Mutating a minibinder against a Pseudomonas DUF2513 domain-containing protein

Target, the DUF2513 domain-containing protein: MKRNIEFAVRLLGFIERNDHEGIGLYREELRQLFENDPISEEVPEDQTWVVVDYHLRLLETAGFVAREADIDGKIGEDNFELTWAGHEYFENNAPSGPVGDLKVRFL

Starting minibinder: NAAREALRERLKEELKAAFKPEVERAKKEKLRMLIREAIAAGEPLDEEKRAELEHRKDRYIRVQFSRRIKAELEAAMNQ

Computed backbone of the complex, before any changes:
């Protein structure tokens, strides 16, 4: 499976946008956000979760997200929180959102 | 080993049971806070918004107590 930077950046953006309490998002929430996003049209429907899981693993190994296993070991309820490096990577690589968001937040 | 894992599993279930009353109180308190913030922001509290706040409350409390239980498990297992 080939790494897709746009998918990786979109997943970081889902966490940044939806983590209202600063605690991360579940794998199953990230899968759902990706499925409902127009970008998922680039992926066959039966491969969407595989693609999401692959990129979450890459983001974790790159140090851009911190993964926390579910206390009961439930798949899909493991948690992904942006690291400092993850925030920086998103801000530097999003097409227009991270830079705009940062400036708007300080206006 | 298997004995250590069995002990960990038993302690985890005991901690979940012990925290249950506090979890229920924390959920109510968190939901009140989220509702108060939404009202202060001028957001209408329609059915969709209330469902969103319920979801955010449940997710927040689940993560917070899972972390507390893990921390207490680590402390107990290292004695």
């Amino acid at each position: 499976m080939k790494r897709n930077i746009e998918f990786a950046v979109r997943l970081l953006g889902f966490i940044e946008r939806n983590d209202h309490e600063g605690i991360g998002l579940y794998r199953e929430e990230l899968r759902q956000l990706f499925e409902n996003d127009p970008i998922s049209e680039e992926v066959p429907e039966d491969q969407t979760w595989v693609v999401v899981d692959y990129h979450l693993r890459l983001l974790e190994t790159a140090g851009f997200v911190a993964r926390e296993a579910d206390i009961d070991g439930k798949i899909g309820e493991d948690n992904f929180e942006l690291t400092w490096a993850g925030h920086e990577y998103f801000e530097n690589n999003a097409p227009s959102g991270p830079v705009g968001d940062l400036k708007v937040r300080f206006l | 080993n298997a004995a250590r894992e069995a002990l960990r599993e038993r302690l985890k279930e005991e901690l979940k049971a012990a925290f249950k009353p506090e979890v229920e109180r924390a959920k109510k308190e968190k939901l009140r806070m989220l509702i108060r913030e939404a009202i202060a922001a001028g957001e209408p509290l329609d059915e969709e918004k209330r469902a969103e706040l319920e979801h955010r409350k449940d997710r927040y409390i689940r993560v917070q107590f899972s972390r507390r239980i893990k921390a207490e498990l680590e402390a107990a297992m290292n004695q």

All structures and effects on binding described here are computational calls from a model's assessment of the interface, and none was measured.

1. R67E, in the binder's second helix, was predicted to be strongly deleterious. R67 had formed salt bridges with E68 and E81 on the target's strands, and the mutant could not be placed reliably on the target. Glutamate probably turned attraction to this acidic pair into repulsion.

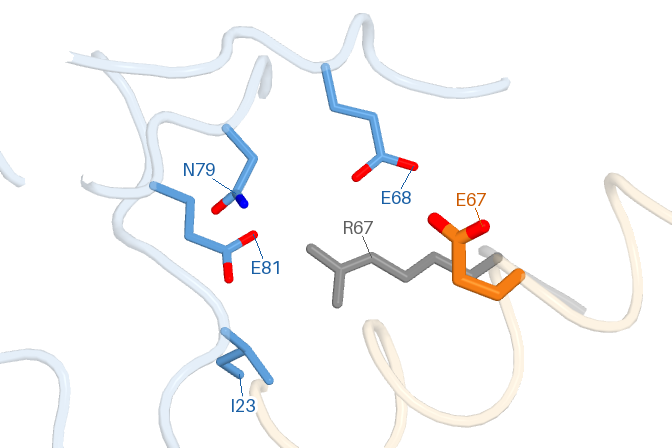
R67E overlaid on the earlier pose near target I23, E68 and E81, with the old side chain gray, the new one orange and target residues blue. Here and below, any dashes link polar atoms that lie close in one sampled model; the text goes by what most predictions agree on, which may be fewer bonds.

2. V63A, one turn earlier in that helix, was expected to hurt. Both side chains touched target I23, but alanine offers less hydrophobic surface, which may have loosened the fit. Binder R59 picked up contacts with target Y26 and E29, while binder R56 lost its packing against target H20 and binder R62 lost its salt bridge to target D70.

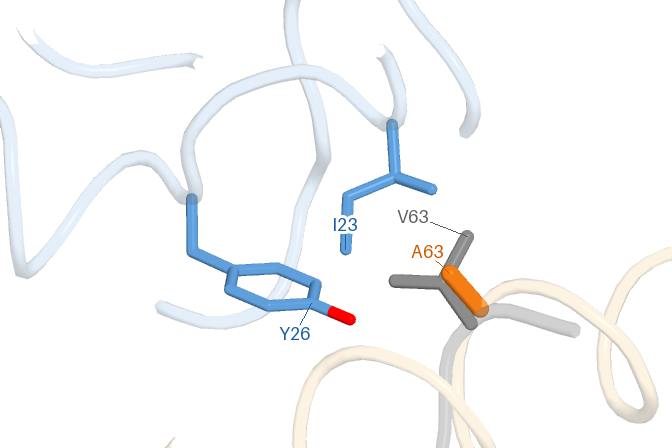
V63A with target I23 and Y26.

3. R59H was predicted to be neutral and was not kept. In the second helix, R59 had lain against target loop residues I23, L25 and Y26, hydrogen bonded to the G24 backbone and formed a salt bridge with E29. Histidine kept the packing but traded those polar contacts for a hydrogen bond to target N79, and binder R62 gained a salt bridge to target D72. The gains may have offset the losses.

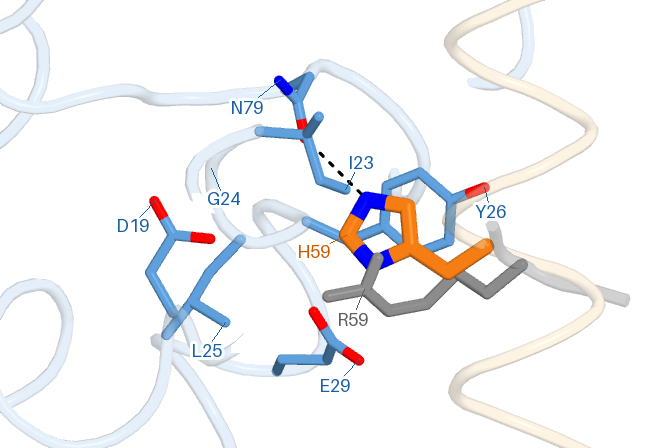
R59H with target I23, G24, L25, Y26, E29 and N79.

4. R67N made the binder much less likely to bind, by the model. No dependable complex emerged once arginine's salt bridges to target E68 and E81 were removed. Asparagine is uncharged, so repulsion alone could not account for both results at this position. The acidic pair seemed to need a long, positively charged partner.

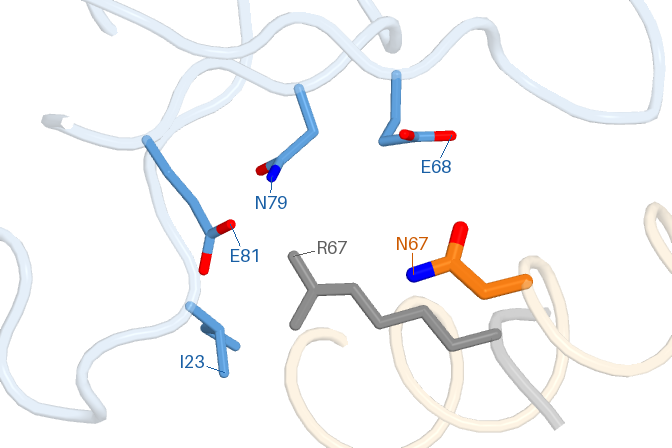
R67N with target I23, E68, N79 and E81.

5. R59K was superior by the score and became the best design so far. Lysine preserved arginine's packing, its hydrogen bond to the target's G24 backbone and its salt bridge to E29, and it also rested against E29. Binder R67 added packing against target E68. The slimmer side chain may have fitted this site more comfortably while supplying the same charge.

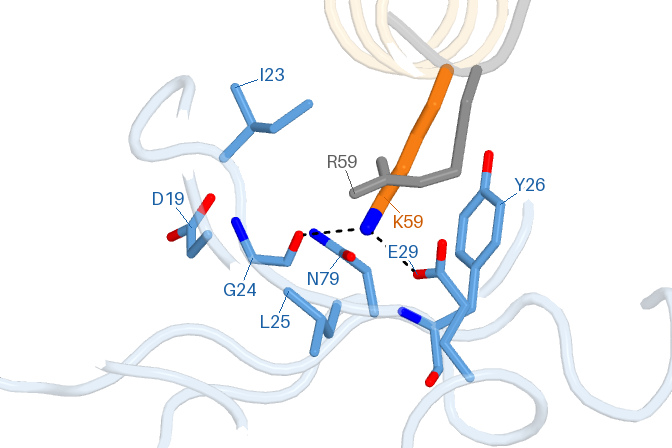
R59K with target I23, G24, L25, Y26 and E29.

6. R56P, made with K59 now in place, was expected to hurt badly. R56 had leaned on target loop residues H20 and E21 and formed a salt bridge with E21, whereas the mutant had no trustworthy bound arrangement. Proline removes the charge and cannot donate a backbone hydrogen bond, so it may also have distorted the second helix.

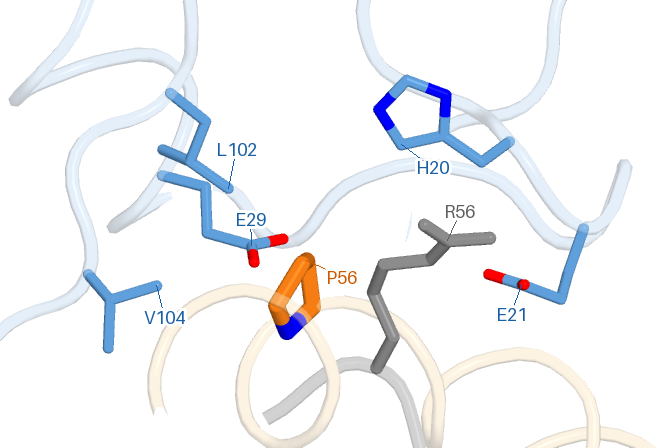
R56P overlaid on the earlier pose near target H20 and E21.

7. K59E was far inferior by the score. The model found no convincing complex without the lysine that had linked the target's I23 to Y26 loop with E29. Since histidine had been tolerated here, losing the positive charge was probably not the whole cause. A negative charge beside target E29 was the likelier problem.

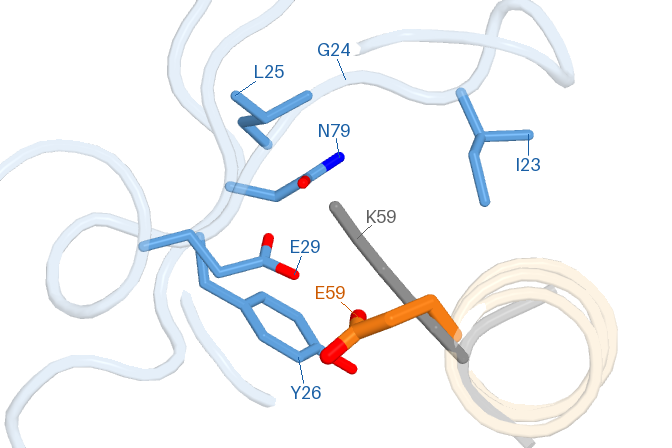
K59E overlaid on the earlier pose near target I23, G24, L25, Y26 and E29.

8. K12N, in the binder's first helix, was predicted to be deleterious. K12 had touched target I71, hydrogen bonded to its backbone and formed a salt bridge with D72. Asparagine retained only the packing against I71, which suggested that lysine's reach and charge both suited this target loop.

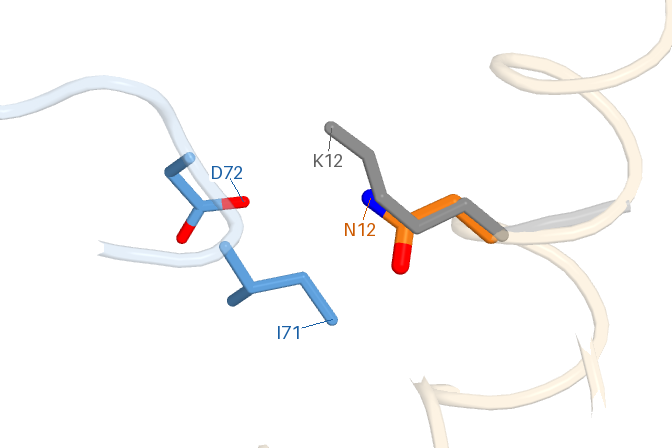
K12N with target I71 and D72.

9. R56I and Y60L together left the binder much less likely to bind, by the model. R56 had engaged target H20 and E21, while Y60, a turn further along the helix, had covered E21 and I23. The double mutant's position on the target was uncertain. Two aliphatic side chains could replace neither the salt bridge nor the broad aromatic face, though their separate effects remained unknown.

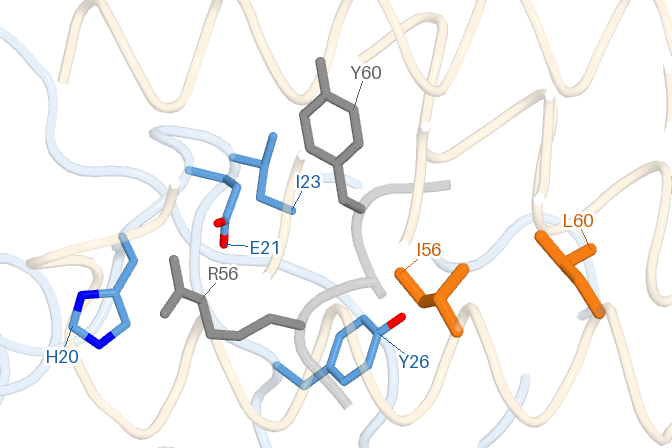
R56I and Y60L overlaid on the earlier pose near target H20, E21 and I23.

10. R56H was expected to hurt. Histidine made a hydrogen bond to target E21, but gave up arginine's salt bridge and its packing against H20 and E21. A shorter, mostly uncharged side chain was apparently only a partial substitute beside this acidic loop residue.

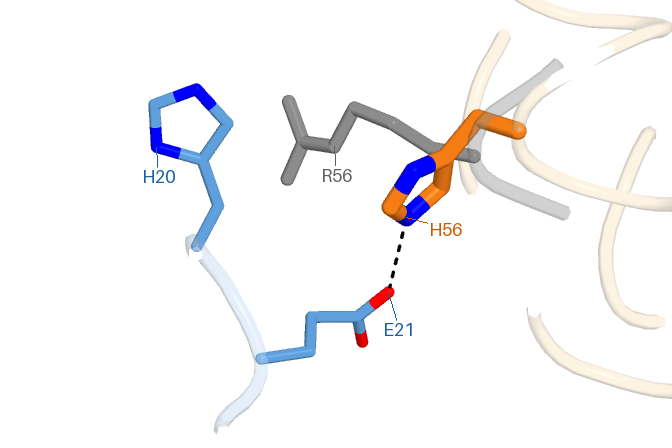
R56H with target H20 and E21.

11. R56H combined with K70A was inferior by the score. H56 hydrogen bonded to target E21 and lay against it, again without a salt bridge. K70, late in the second helix, had paired with target E68, hydrogen bonded to the A69 backbone and contacted I71, whereas alanine only grazed I71. Because R56H was already unfavorable alone, the cost of K70A was unclear.

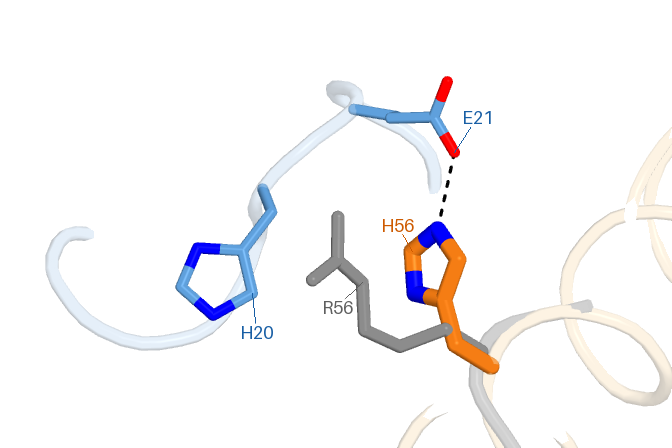
R56H from the double mutant, with target H20 and E21.

12. A51V with K59Y was predicted to be strongly deleterious. Binder A51 had only brushed target V104, while K59 had been closely engaged with I23, G24, L25, Y26 and E29. The mutant yielded no reliable complex. Tyrosine may have been too bulky for a site that accepted lysine, arginine and histidine, but a contribution from valine could not be excluded.

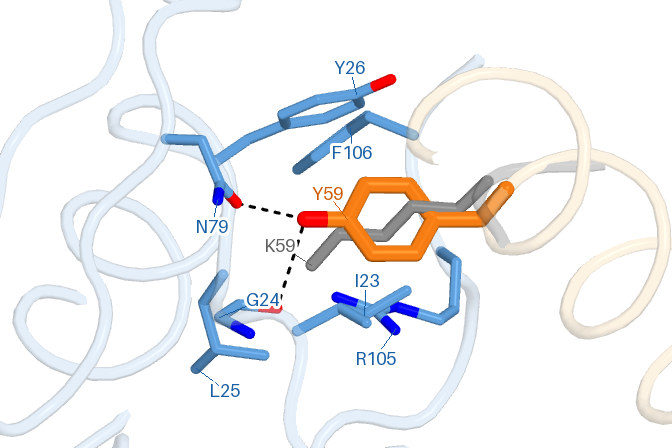
K59Y with target I23, G24, L25, Y26, R105 and F106.

13. H55Y was expected to help, and it joined K59 in the best design so far. Histidine, in the second helix, had hydrogen bonded to target E29 and touched V104. Tyrosine kept both interactions and extended its packing to E29 and L107. Binder E48 also gained a salt bridge to target R105, and binder V63 came against target Y26. The larger ring probably covered the hydrophobic patch near the target's C-terminus better while still offering a polar group to E29.

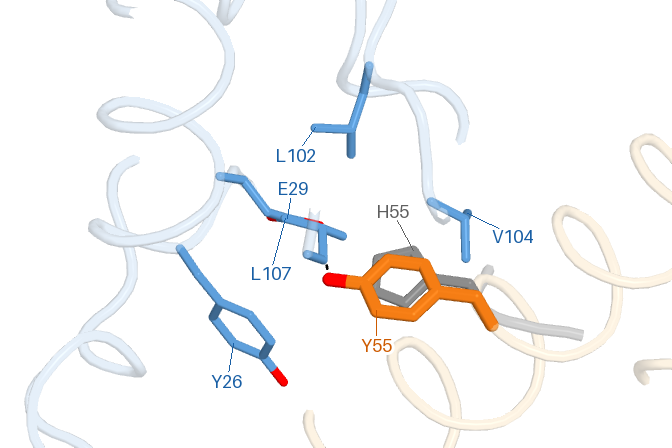
H55Y with target Y26, E29, L102, V104 and L107.

14. E48Q with Y55H was far inferior by the score. Glutamine, replacing the salt bridge from binder E48 to target R105, made no lasting contact. Histidine kept the hydrogen bond to target E29 but lost the packing against E29, V104 and L107, and binder V63 no longer met target Y26. Undoing the tyrosine probably explained part of the drop, and neutralizing E48 may have added to it.

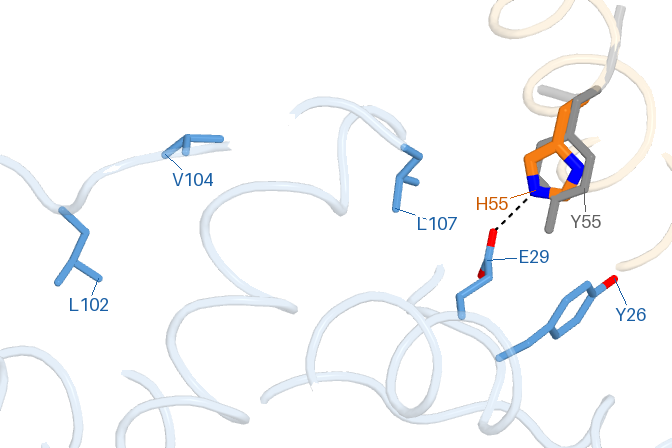
Y55H with target Y26, E29, L102, V104 and L107.

15. Y55P was expected to hurt severely. Proline held none of tyrosine's contacts with target E29, V104 and L107. The losses spread along the binder's second helix, as E48 parted from target R105, V63 from target Y26 and S66 from target I71. That pattern suggested a bent or displaced helix in addition to the missing ring.

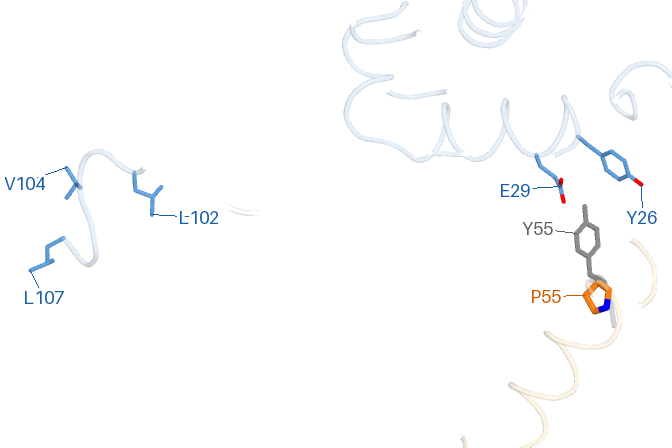
Y55P with target Y26, E29, L102, V104 and L107.

16. K30T with Q64L was predicted to be neutral, so neither was carried forward. K30, in the binder's first helix, had rested against target E21, and Q64, in the second, had only skimmed target I23. Neither replacement kept a consistent contact, implying that both positions were peripheral.

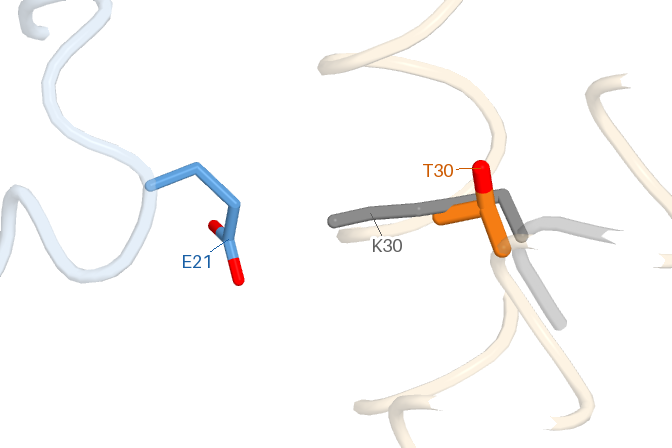
K30T with target E21.

17. K16M with Y60M made the binder less likely to bind, by the model. In the first helix, M16 was left with a faint contact to target D72 in place of a salt bridge, while M60 still lay against target E21 and I23. Binder E52 gained contact with target V104, binder R62 paired with D72, and binder E13 was no longer close to the like charge of D72, but binder R56 lost contact with target H20. The missing lysine charge or the missing ring could each have outweighed the gains.

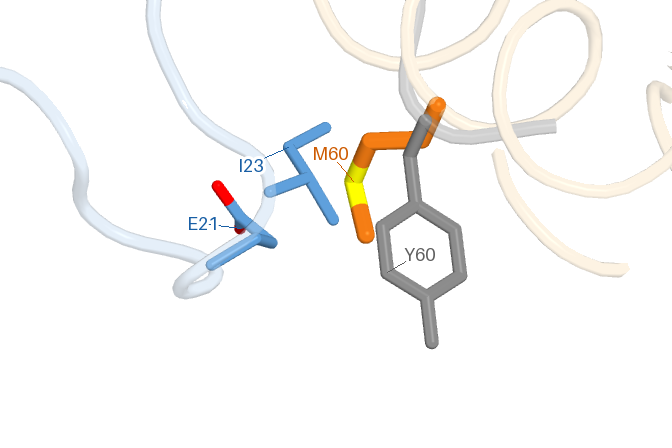
Y60M with target E21 and I23.

18. R56D with K59E was predicted to be highly deleterious. The original residues had formed salt bridges with target E21 and E29, respectively, and the mutant could not be positioned with any certainty. Both replacements presumably set acid against acid. K59E alone had already had a large effect, so this said little about R56D itself.

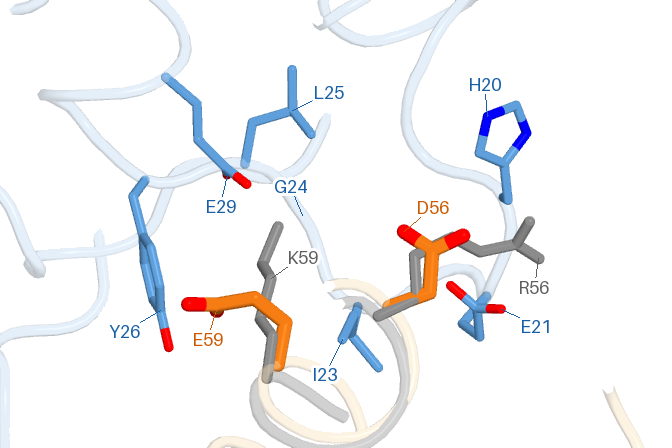
R56D and K59E overlaid on the earlier pose near target H20, E21, I23, Y26 and E29.

19. R62H with S66Q was superior by the score, and both were kept. In the second helix, R62 had formed salt bridges with target D70 and E77 but had also sat near the positive charge of target K74. Histidine hydrogen bonded to D70 without that unfavorable pairing. Glutamine kept serine's contact with target I71 and reached its backbone with a new hydrogen bond. Either relief of repulsion or the added bond could have driven the gain, since neither mutation was tried alone.

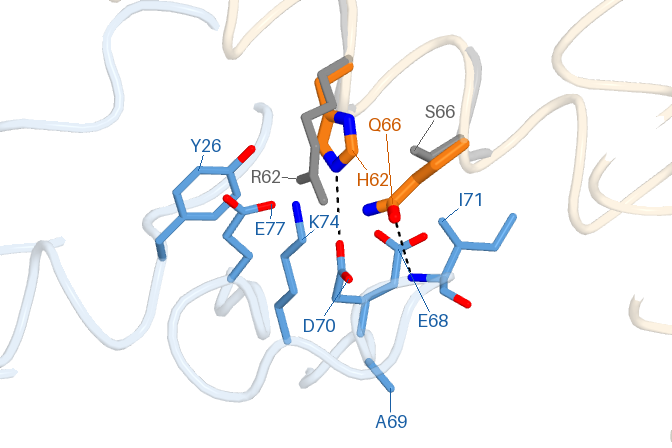
R62H and S66Q with target D70, I71, K74 and E77.

The best design overall carried H55Y, R59K, R62H and S66Q. It was far superior to the starting design by the score, and its interface was predicted with confidence.

Final minibinder: NAAREALRERLKEELKAAFKPEVERAKKEKLRMLIREAIAAGEPLDEEKRAELEYRKDKYIHVQFQRRIKAELEAAMNQ

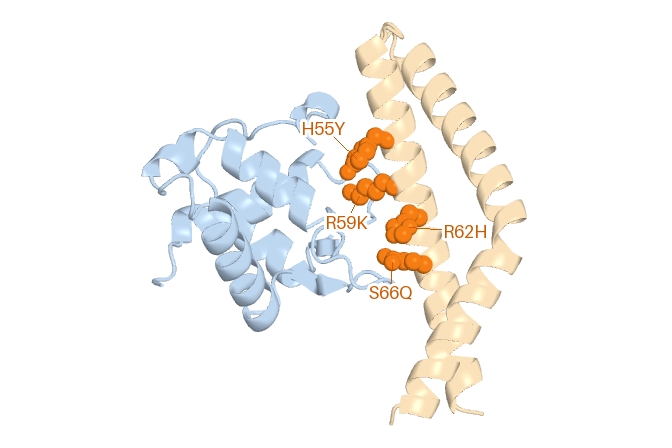
The whole final complex, with the target pale blue, the binder pale orange and side chains that differ from the start shown as orange spheres.

For this target, the predictions favored a binder whose second helix presented long, positive side chains to a largely acidic surface. The clearest cases were R67 facing target E68 and E81, R56 facing target E21, and K59 lying between target E29 and the I23 to Y26 loop. From the first helix, K12 was favored against target I71 and D72. Binder K16 and K70 also formed salt bridges, although they were changed only in double mutants.

Packing was favored alongside charge, with Y55 covering target V104 and L107 while hydrogen bonding to E29, and V63 meeting target I23 and Y26. Binder Y60 against target I23 and binder E48 opposite target R105 appeared useful on less direct evidence. Beside the target's D70 to K74 loop, where charges are mixed, the hydrogen-bonding pair H62 and Q66 was preferred to arginine and serine, even at the cost of salt bridges.

The predictions disfavored acidic residues at binder positions 59 and 67, proline at 55 or 56, and shorter replacements for K12, R56, V63 and R67. Positions 30 and 64 seemed to allow more freedom.